# An antibody Fv against a Microvirga anti-sigma factor antagonist

The target is an anti-sigma factor antagonist from the bacterium Microvirga. The site is a mostly helical surface that mixes hydrophobic side chains with polar and positively charged ones.

Target sequence: MKIALEALDGDAAVLRLDGRLDAAAAPKVQKSLEEALAQGRAHIAVDLDQVSFIDSTGLGTLVSGLKASRRAEGNLRLVAPGAQVRKLLRLTTLDRVFTVSETLEGA

Starting Fv: VH: EVQLVESGAEVKKPGSSVKVSCKASGYTEDIYIMHWVRQAPGQGLEWMGGILPVLDTPYYAQKFQGRVTITADESTSTAYMELSSLRSEDTAVYYCARAAWFRPYAFDVWGQGTTVTVSS VL: QSALTQPASVSGSLGQSVTISCTGTSSDKVYIELVSWYQQHPGKAPNLMIYETKRASGVSNRFSGSKSGNTASLTISGLQAEDEADYYCSSLAGSGTVVFGGGTKLTVL

Here is the predicted structure of the unmutated complex.
Amino acid sequence: MKIALEALDGDAAVLRLDGRLDAAAAPKVQKSLEEALAQGRAHIAVDLDQVSFIDSTGLGTLVSGLKASRRAEGNLRLVAPGAQVRKLLRLTTLDRVFTVSETLEGA
Amino acid sequence: EVQLVESGAEVKKPGSSVKVSCKASGYTEDIYIMHWVRQAPGQGLEWMGGILPVLDTPYYAQKFQGRVTITADESTSTAYMELSSLRSEDTAVYYCARAAWFRPYAFDVWGQGTTVTVSS
Amino acid sequence: QSALTQPASVSGSLGQSVTISCTGTSSDKVYIELVSWYQQHPGKAPNLMIYETKRASGVSNRFSGSKSGNTASLTISGLQAEDEADYYCSSLAGSGTVVFGGGTKLTVL
């Protein structure tokens, strides 16, 4: 899993993920989300365009990140999730919980 | 093993409100959905709504929108369902039921049920 | 009216098999692949028996779930007296809400 955190205008950031978001990757992703919030970045876009697979541990990390973003009076949104990720969101009903867009600007 | 323990039976007058609690005990996962289902005497099961406690995100059946409020206290592993403007047809057994977040449709643990009687 | 339709009652003799159907009234509004089945004895809370086509923990292999088209089915083989109960199907609707069928009373003859 490659992870890049990029600051945007205001209190926003994008977290770009490349690879598999599974139990092995989850601690590093969680740490990056915590870093963004510690920098005052309460509005986080998680770019899933290069994410080939997500399991329940990976998705749970995103849920925890959303909780933390809301506590900071922001939000966490998902950008460009692939078909496997979209199916998991739908079957868990988390598609009602997360804001999903196709591009970073589509927020 | 997870157990759900609901608050005791209630007798209420029309126009009042009732708040039923559901405490999870034993091992619980950090992420789960708590559902509320009622059953009037001699009737079937009726889903009222649910909540994802970790995100404080309630879902409501359309029939109950505006009369039901579902909340949770993650620190005490307790969910609450409050039904307002009670009528005699709200007389029922009220169940809480848990689902794993990745199978929100499968209610794998049920409370014992709370009988609510609405009468004058 | 429920988005899931069940027969009001079914019956079978001891040792036989019975099948209870659960049919979506619109496939666009209910996920038949996510149907769960519950058993409820009088005065008791429901128990999860089947989710999708899988048995819940501790459930006898006499209980099986299947689906075809817009219908999910619960089959109980080797009927026993304690199988006499009400059976409910439920599923996830397209709105992200949950719906229950009207229930089926199983009588063991």
């Amino acid at each position: 899993m490659k992870i890049a955190l990029e600051a945007l205008d205001g209190d926003a950031a994008v977290l770009r993920l490349d690879g598999r978001l599974d139990a092995a990757a989850a601690p590093k992703v969680q740490k990056s989300l915590e870093e963004a919030l510690a920098q005052g970045r309460a509005h986080i876009a998680v770019d899933l365009d290069q994410v080939s697979f997500i399991d329940s541990t990976g998705l749970g990390t995103l849920v925890s990140g959303l909780k933390a973003s809301r506590r900071a009076e922001g939000n966490l949104r998902l950008v460009a999730p692939g078909a496997q990720v979209r199916k998991l969101l739908r079957l868990t009903t988390l598609d009602r919980v997360f804001t999903v867009s196709e591009t970073l600007e589509g927020a | 093993e997870v157990q759900l323990v609901e608050s005791g039976a209630e007798v209420k007058k029309p126009g009042s409100s009732v708040k039923v609690s559901c405490k999870a005990s034993g091992y619980t996962e950090d992420i789960y959905i708590m559902h509320w289902v009622r059953q009037a005497p001699g009737q079937g099961l009726e889903w009222m709504g649910g909540i994802l406690p970790v995100l404080d995100t309630p879902y409501y059946a359309q029939k109950f929108q505006g009369r039901v409020t579902i909340t949770a206290d993650e620190s005490t592993s307790t969910a609450y369902m409050e039904l307002s403007s009670l009528r005699s047809e709200d007389t029922a057994v009220y169940y809480c039921a848990r689902a794993a977040w990745f199978r929100p449709y499968a209610f794998d643990v049920w409370g014992q049920g709370t009988t609510v009687t609405v009468s004058s | 009216q429920s988005a899931l339709t069940q027969p009001a009652s079914v019956s079978g003799s001891l040792g036989q098999s019975v099948t209870i159907s659960c049919t979506g009234t619109s496939s666009d509004k209910v996920y038949i692949e996510l149907v769960s089945w519950y058993q409820q004895h009088p005065g008791k809370a429901p128990n999860l028996m089947i989710y999708e086509t899988k048995r819940a923990s501790g459930v006898s292999n006499r209980f099986s779930g299947s689906k075809s088209g817009n219908t999910a089915s619960l089959t109980i083989s080797g009927l026993q007296a304690e199988d006499e109960a009400d059976y409910y199907c439920s599923s996830l609707a397209g709105s992200g809400t949950v719906v229950f069928g009207g229930g089926t009373k199983l009588t063991v003859l």

Nothing here has been measured at the bench: all structures and effects on binding are computed. Numbering runs sequentially along each chain rather than following an antibody scheme. Binder residues are labelled heavy or light, and all others belong to the target. Each variant is made from, and compared with, the best design so far, called the baseline.

## The light-chain edge

The first variant changes light Leu92 to Phe in CDR-L3, where the leucine rests against target Thr93. As a result, predicted affinity is lost. The ring lies against Arg90 and Leu91 instead, and backbone hydrogen bonds from heavy Leu55 to Arg70 and light Gly96 to Arg96 disappear. The added bulk may shift how the Fv sits.

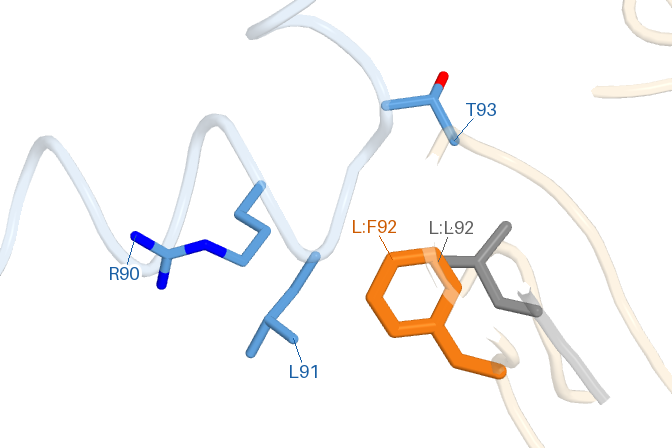
Light Leu92 to Phe, with the old side chain gray, the new one orange, and target Arg90, Leu91 and Thr93 blue. Here and below, any dashes link polar atoms that lie close in one sampled model; the description keeps to bonds found in a majority of the models.

Next, light Leu92 to Arg comes with heavy Ile31 to Leu and light Leu34 to Val. The old residues touch Thr93, Val63 and, faintly, Leu91, respectively. Taken together, the substitutions appear to disfavor modelled binding. Light Arg92 gains a salt bridge to Asp95 and a hydrogen bond to the Arg90 backbone, but light Gly96 loses its bond to Arg96. The new polar contacts may not repay the cost of shedding water.

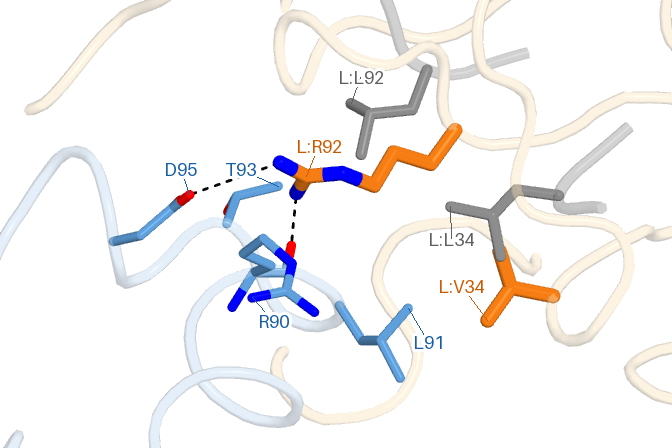
Light Leu92 to Arg and light Leu34 to Val, with target Arg90, Leu91, Thr93 and Asp95.

## CDR-H2 and the target helices

Heavy Leu52 to Val, heavy Thr57 to Trp and heavy Phe102 to His alter residues that only graze the target: the first at Leu94, the second at Arg70 and Val97, the third at Thr92. This variant's predicted binding falls far below the baseline. It cannot be placed reliably on the target, so contacts offer no explanation.

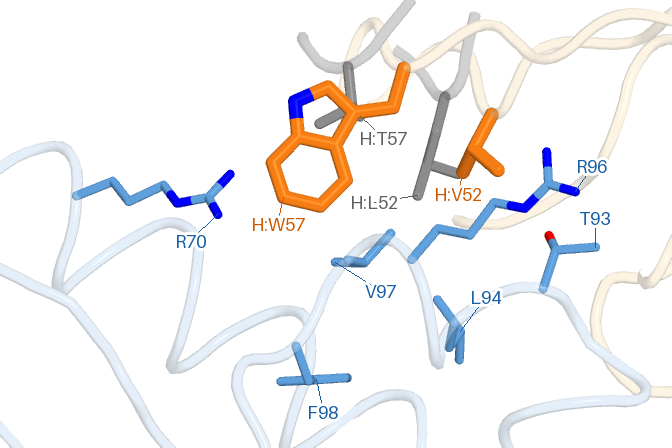
Heavy Thr57 to Trp and heavy Leu52 to Val, with target Arg70, Leu94, Arg96 and Val97.

Heavy Leu55, nestled against Val63, Leu66 and Lys67, changes to Glu. With it come heavy Pro104 to Thr, at a contact with Thr92, and light Tyr31 to Gln, on the fringe of Arg90. As a result, much predicted affinity is lost. No dependable complex emerges, perhaps because a charge replaces a leucine in largely hydrophobic surroundings.

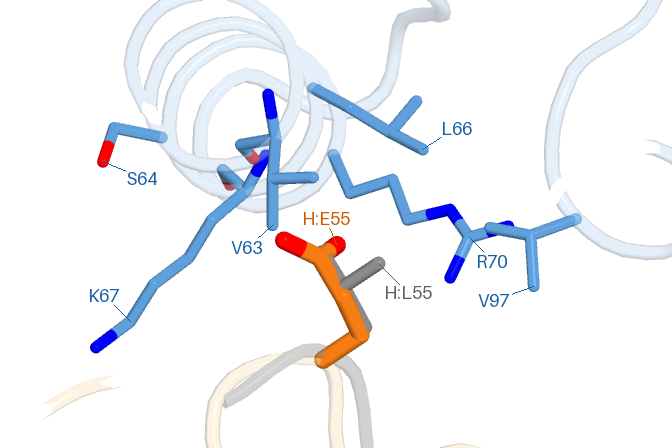
Heavy Leu55 to Glu, overlaid on the baseline pose, with target Val63, Leu66, Lys67 and Arg70.

Heavy Leu55 to Asn revisits that patch, alongside heavy Tyr59 to Phe and heavy Phe102 to Asn. The tyrosine lies against Arg96, and the old phenylalanine brushes Thr92. As a set, these appear to strongly disfavor computed binding. The docking is again uncertain. A neutral polar residue may suit the patch no better than a charged one, though the other substitutions could contribute.

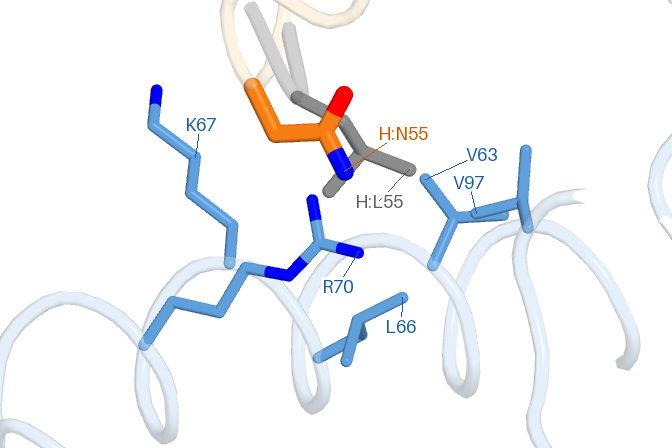
Heavy Leu55 to Asn, overlaid on the baseline pose, with target Val63, Leu66 and Lys67.

Heavy Thr57 to Asp changes a single residue that skims Arg70 and Val97. The variant's predicted binding far outperforms the baseline, and it becomes the new baseline. The aspartate forms a salt bridge with Arg96 and settles against Val97, although light Gly96 loses its bond to Arg96. A short acidic side chain probably suits this spot because two target arginines are nearby.

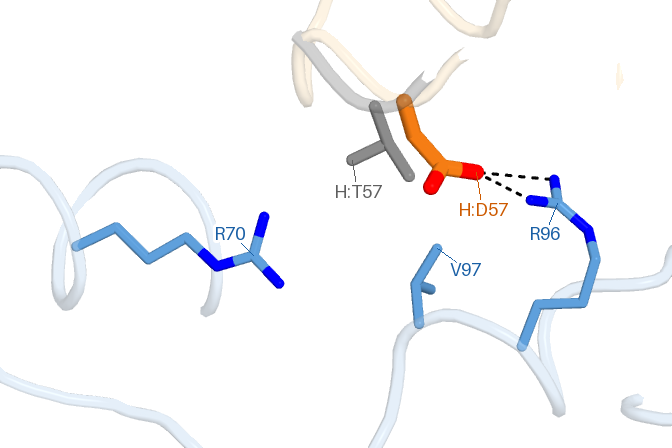
Heavy Thr57 to Asp, with target Arg70, Arg96 and Val97.

Heavy Leu55, which now also touches Val97, changes to Arg. Heavy Tyr105 to Ala and light Leu34 to Thr accompany it, both at glancing contacts with Leu91. As a result, expected affinity drops sharply. The Fv finds no convincing position. Arginine would plausibly disrupt hydrophobic packing and repel Lys67 and Arg70, but its effect is not isolated.

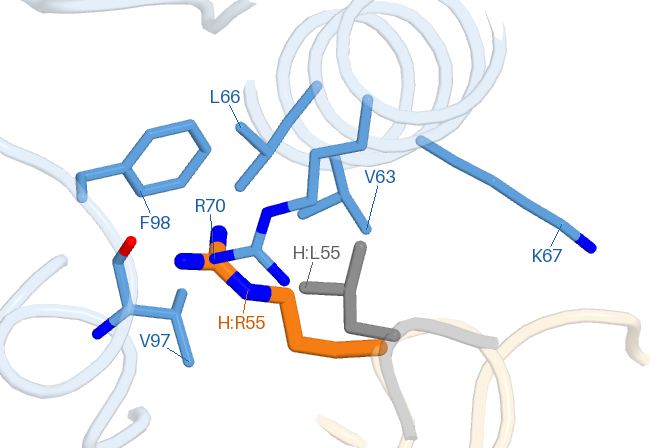
Heavy Leu55 to Arg, overlaid on the baseline pose, with target Val63, Lys67, Arg70 and Val97.

Heavy Leu52 to Thr replaces a side chain that only just reaches Leu94. Taken on its own, the substitution appears to disfavor predicted binding. Threonine makes no lasting target contact, heavy Leu55 slips off Val63, and heavy Trp101 leaves Thr92. The leucine may therefore brace the residues that do the packing.

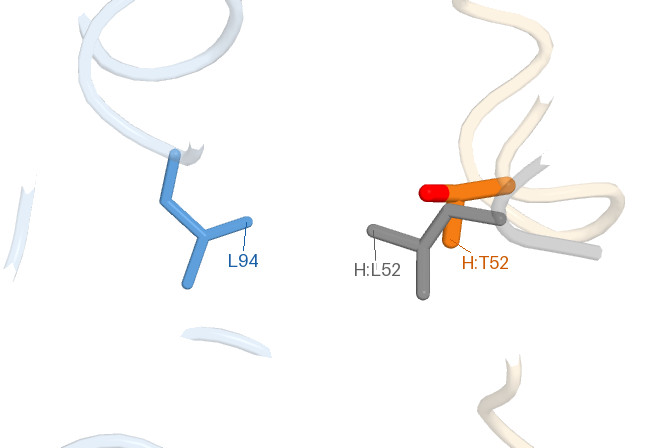
Heavy Leu52 to Thr, with target Leu94.

## CDR-H3 and the surrounding loops

Heavy Trp101, spread across Ser56, Leu59, Gly60, Thr92 and Leu94, changes to Leu. It is joined by heavy Phe102 to Tyr, at Ser56, and light Leu92 to Thr, at Leu91 and Thr93. The variant's modelled binding parallels the baseline, which stays in place. Heavy Leu101 keeps Leu59 and Leu94, heavy Tyr102 keeps Ser56, and light Thr92 loses touch. The retained hydrophobic contacts may be the important ones, or a new hydrogen bond from heavy Tyr105 to the Leu91 backbone may compensate.

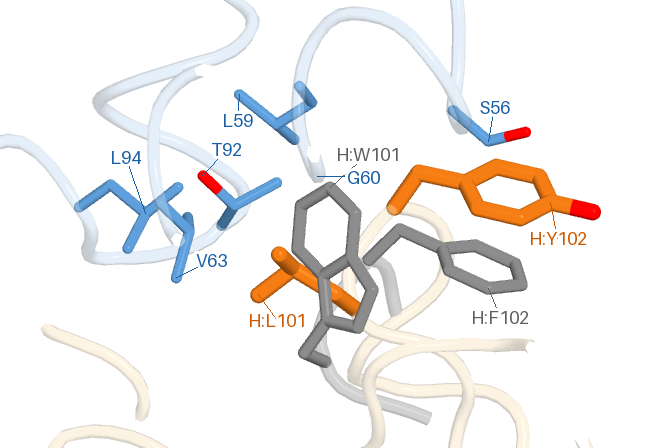
Heavy Trp101 to Leu and heavy Phe102 to Tyr, with target Ser56, Leu59, Thr92 and Leu94.

In CDR-H2, heavy Val54 to Asp alters a contact with Lys67, while heavy Asp57 to Phe replaces the partner of Arg96 and Val97. As a result, a large amount of predicted affinity is lost. No trustworthy arrangement is found. Removing the salt bridge is a likely cause, and an acid near Lys67 does not seem to make up for it.

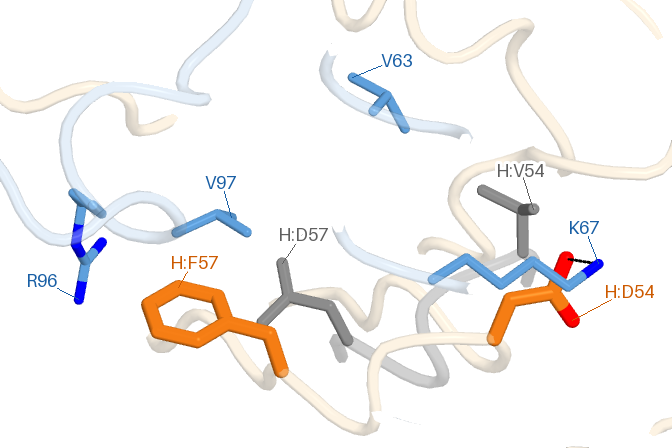
Heavy Asp57 to Phe and heavy Val54 to Asp, with target Val63, Lys67, Arg96 and Val97.

Heavy Leu52 to Lys and light Leu34 to Arg replace leucines that lightly touch Leu94 and Leu91, respectively. As a pair, they appear to strongly disfavor computed binding. The complex is too uncertain to read, but positive charges may fit poorly beside hydrophobic residues on an already basic site.

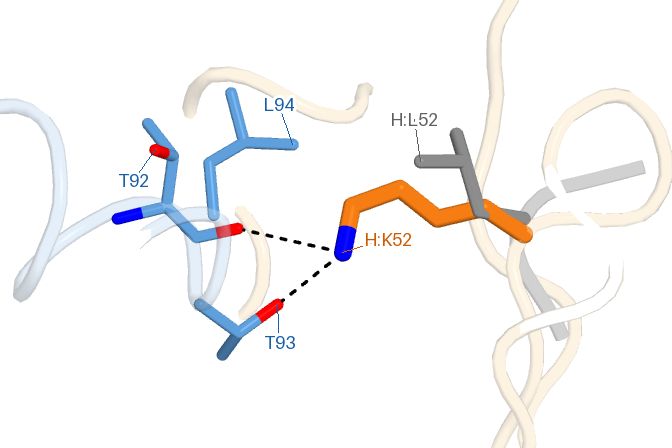
Heavy Leu52 to Lys, with target Thr92, Thr93 and Leu94.

Heavy Ile33 to Tyr and heavy Asp56 to Glu change residues with no stable target contact, while heavy Trp101 to Phe changes the ring covering the patch around Leu59 and Leu94. This variant's predicted binding outperforms the baseline, and all three substitutions are carried forward. Heavy Tyr33 hydrogen-bonds to Thr93 and the Thr92 backbone, heavy Phe101 covers Leu59, Gly60 and Leu94, and heavy Glu56 stays clear. Either the new bonds or the more compact ring could account for the gain.

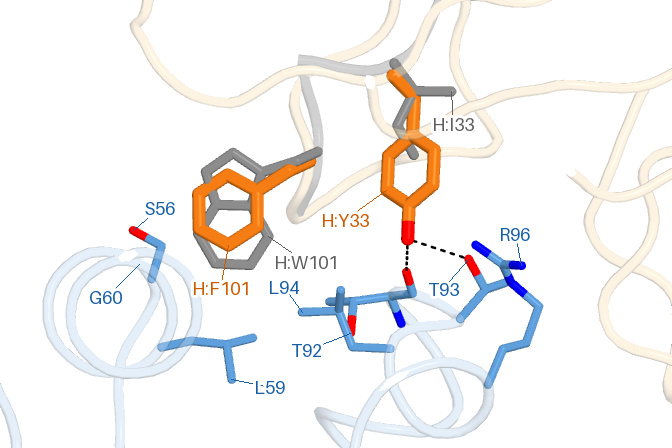
Heavy Trp101 to Phe and heavy Ile33 to Tyr, with target Leu59, Gly60, Thr92, Thr93 and Leu94.

## Around CDR-H1

Heavy Tyr33, bonded to Thr92 and Thr93, returns to Ile. Light Lys29 to Ala changes a residue off the interface, and light Gly94 to Glu changes one whose backbone bonds to Arg90. As a result, predicted affinity is neither gained nor lost, and the baseline is kept. The tyrosine's bonds vanish, light Glu94 keeps the backbone bond, and light Leu92 picks up Thr93. The tyrosine may contribute little, or the other changes may offset its removal.

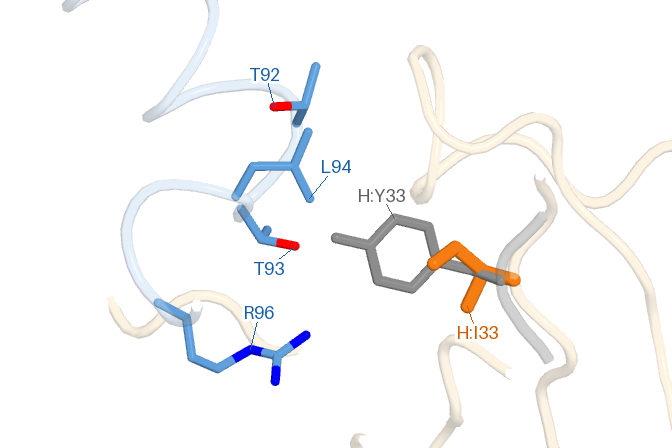
Heavy Tyr33 to Ile, with target Thr92, Thr93, Leu94 and Arg96.

Heavy Ile31 to Glu alters a contact with Gly60 and Val63. Heavy Asp57 to Glu lengthens an acid whose only steady partner in this baseline is Val97. Taken together, they appear to disfavor modelled binding. Heavy Glu57 gains a salt bridge to Arg70 and a backbone bond to Arg96, but heavy Glu31 disengages and heavy Leu55 loses Val97. The lost hydrophobic packing seems to outweigh the added polar contacts.

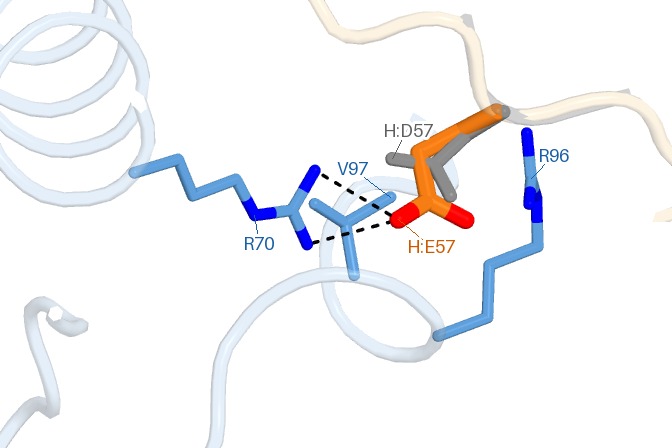
Heavy Asp57 to Glu, with target Arg70, Arg96 and Val97.

Heavy Ile31 to Val shortens the side chain on Gly60 and Val63, heavy Tyr33 to Phe changes the partner of Thr92 and Thr93, and heavy Phe102 to Tyr alters the ring on Ser56. The variant's expected binding underperforms the baseline. Heavy Val31 keeps only Val63, heavy Phe33 has no hydroxyl to bond with, and heavy Tyr102 stays on Ser56. Since an earlier variant tolerates losing those hydrogen bonds, reduced packing or a poorly seated ring may also matter.

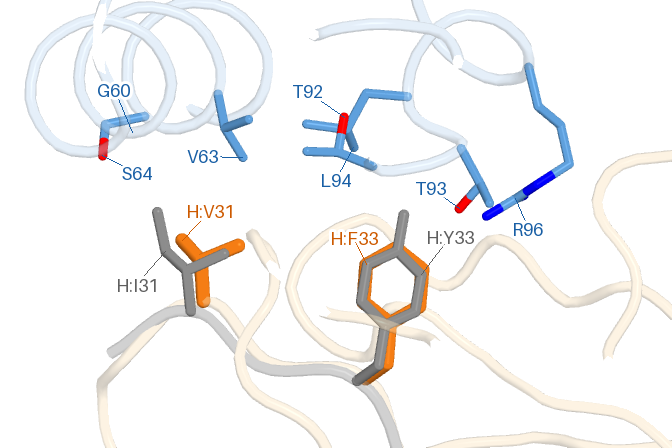
Heavy Tyr33 to Phe and heavy Ile31 to Val, with target Gly60, Val63, Thr92 and Thr93.

Heavy Met34 to Ile changes a residue with no consistent target contact. Computed affinity is essentially unchanged as a result, and the baseline keeps methionine. Isoleucine also stays off the target, and one hydrophobic side chain probably serves the fold as well as the other.

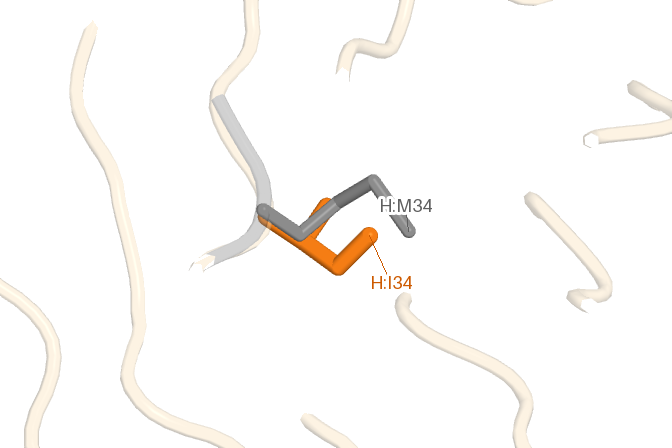
Heavy Met34 to Ile, with no target residue close enough to draw.

## Along CDR-H2, CDR-H3 and CDR-L3

Heavy Pro53 to Val in CDR-H2 and heavy Ala99 to Ser in CDR-H3 replace residues that do not steadily touch the target. Together, they appear to favor predicted binding, and both enter the baseline. Neither new residue engages the target, but heavy Pro58 gains a backbone hydrogen bond to Arg96. The effect is probably indirect, through loop shape, and cannot be assigned to either substitution.

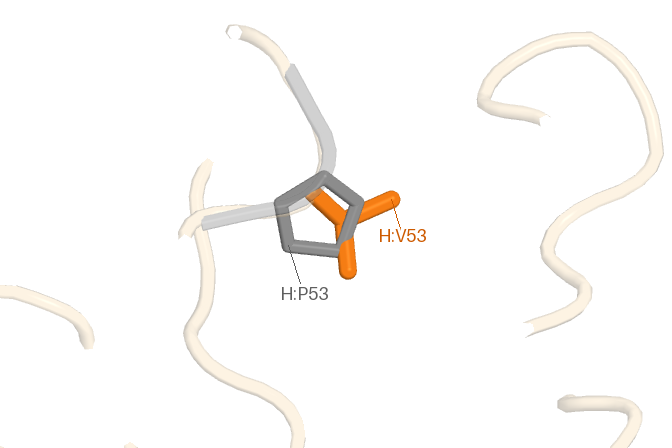
Heavy Pro53 to Val, with no target residue close enough to draw.

Heavy Pro58, now bonded to Arg96, changes to Tyr. Heavy Tyr105 to Phe and light Leu92 to Tyr come with it, replacing residues that respectively graze and press against Leu91. This variant's predicted binding underperforms the baseline by a wide margin. The backbone bond to Arg96 is gone, heavy Phe105 and light Tyr92 both lie on Thr93, heavy Leu55 loses Val97, and light Tyr31 loses Leu91. Such scattered losses suggest that the added bulk shifts the interface.

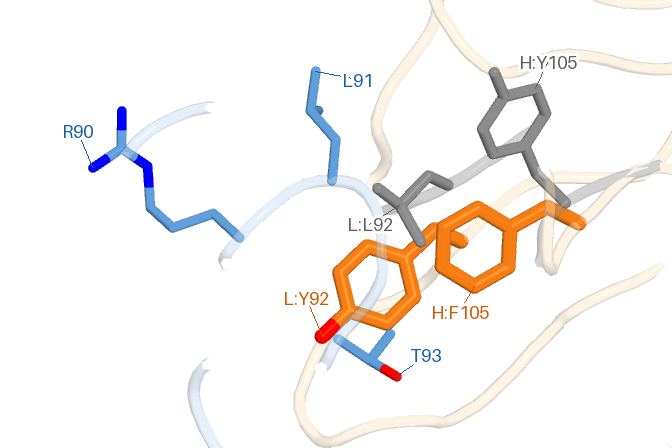
Light Leu92 to Tyr and heavy Tyr105 to Phe, with target Arg90, Leu91 and Thr93.

## The whole interface

The best design carries six heavy-chain substitutions: Ile33 to Tyr, Pro53 to Val, Asp56 to Glu, Thr57 to Asp, Ala99 to Ser and Trp101 to Phe. Its light chain is unchanged. It is predicted to bind far better than the starting Fv, and its interface is modelled with confidence.

Final Fv: VH: EVQLVESGAEVKKPGSSVKVSCKASGYTEDIYYMHWVRQAPGQGLEWMGGILVVLEDPYYAQKFQGRVTITADESTSTAYMELSSLRSEDTAVYYCARSAFFRPYAFDVWGQGTTVTVSS VL: QSALTQPASVSGSLGQSVTISCTGTSSDKVYIELVSWYQQHPGKAPNLMIYETKRASGVSNRFSGSKSGNTASLTISGLQAEDEADYYCSSLAGSGTVVFGGGTKLTVL

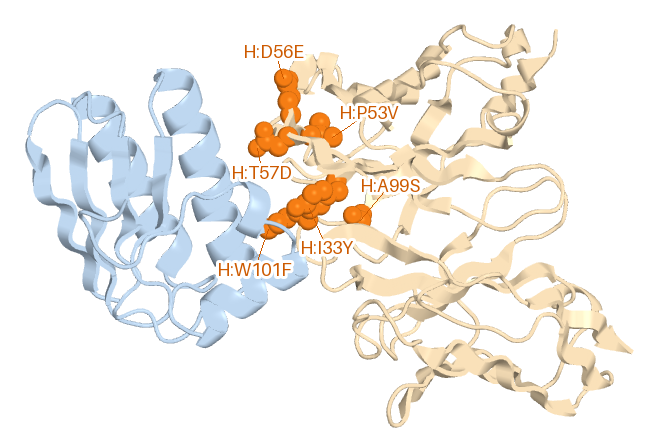
The final complex, with the target pale blue, the binder pale orange, and side chains that differ from the start as orange spheres.

The predictions most clearly favor a short acid at heavy 57. Aspartate there rests on Val97 and pairs with Arg96 when introduced, and with Arg70 in the final complex. Around it, heavy Pro58 and heavy Tyr59 engage Arg96, while heavy Val54 and the framework residue heavy Glu74 meet Lys67.

They also favor hydrophobic cover for the helices: heavy Leu55 on Val63, Leu66, Lys67 and Val97, heavy Ile31 on Gly60 and Val63, and heavy Leu52 as likely support. Heavy 101 suits a hydrophobic side chain over Leu59 and Leu94, which need not be tryptophan. Heavy Tyr33 offers hydrogen bonds to Thr92 and Thr93 but seems replaceable, and heavy Val53 and heavy Ser99 are favored as a pair.

The predictions argue against large aromatics or arginine at light 92, polar or charged residues at heavy 52 and heavy 55, and extra positive charge facing the site. Most of these cautions come from combined substitutions, with only light Leu92 to Phe and heavy Leu52 to Thr tested alone.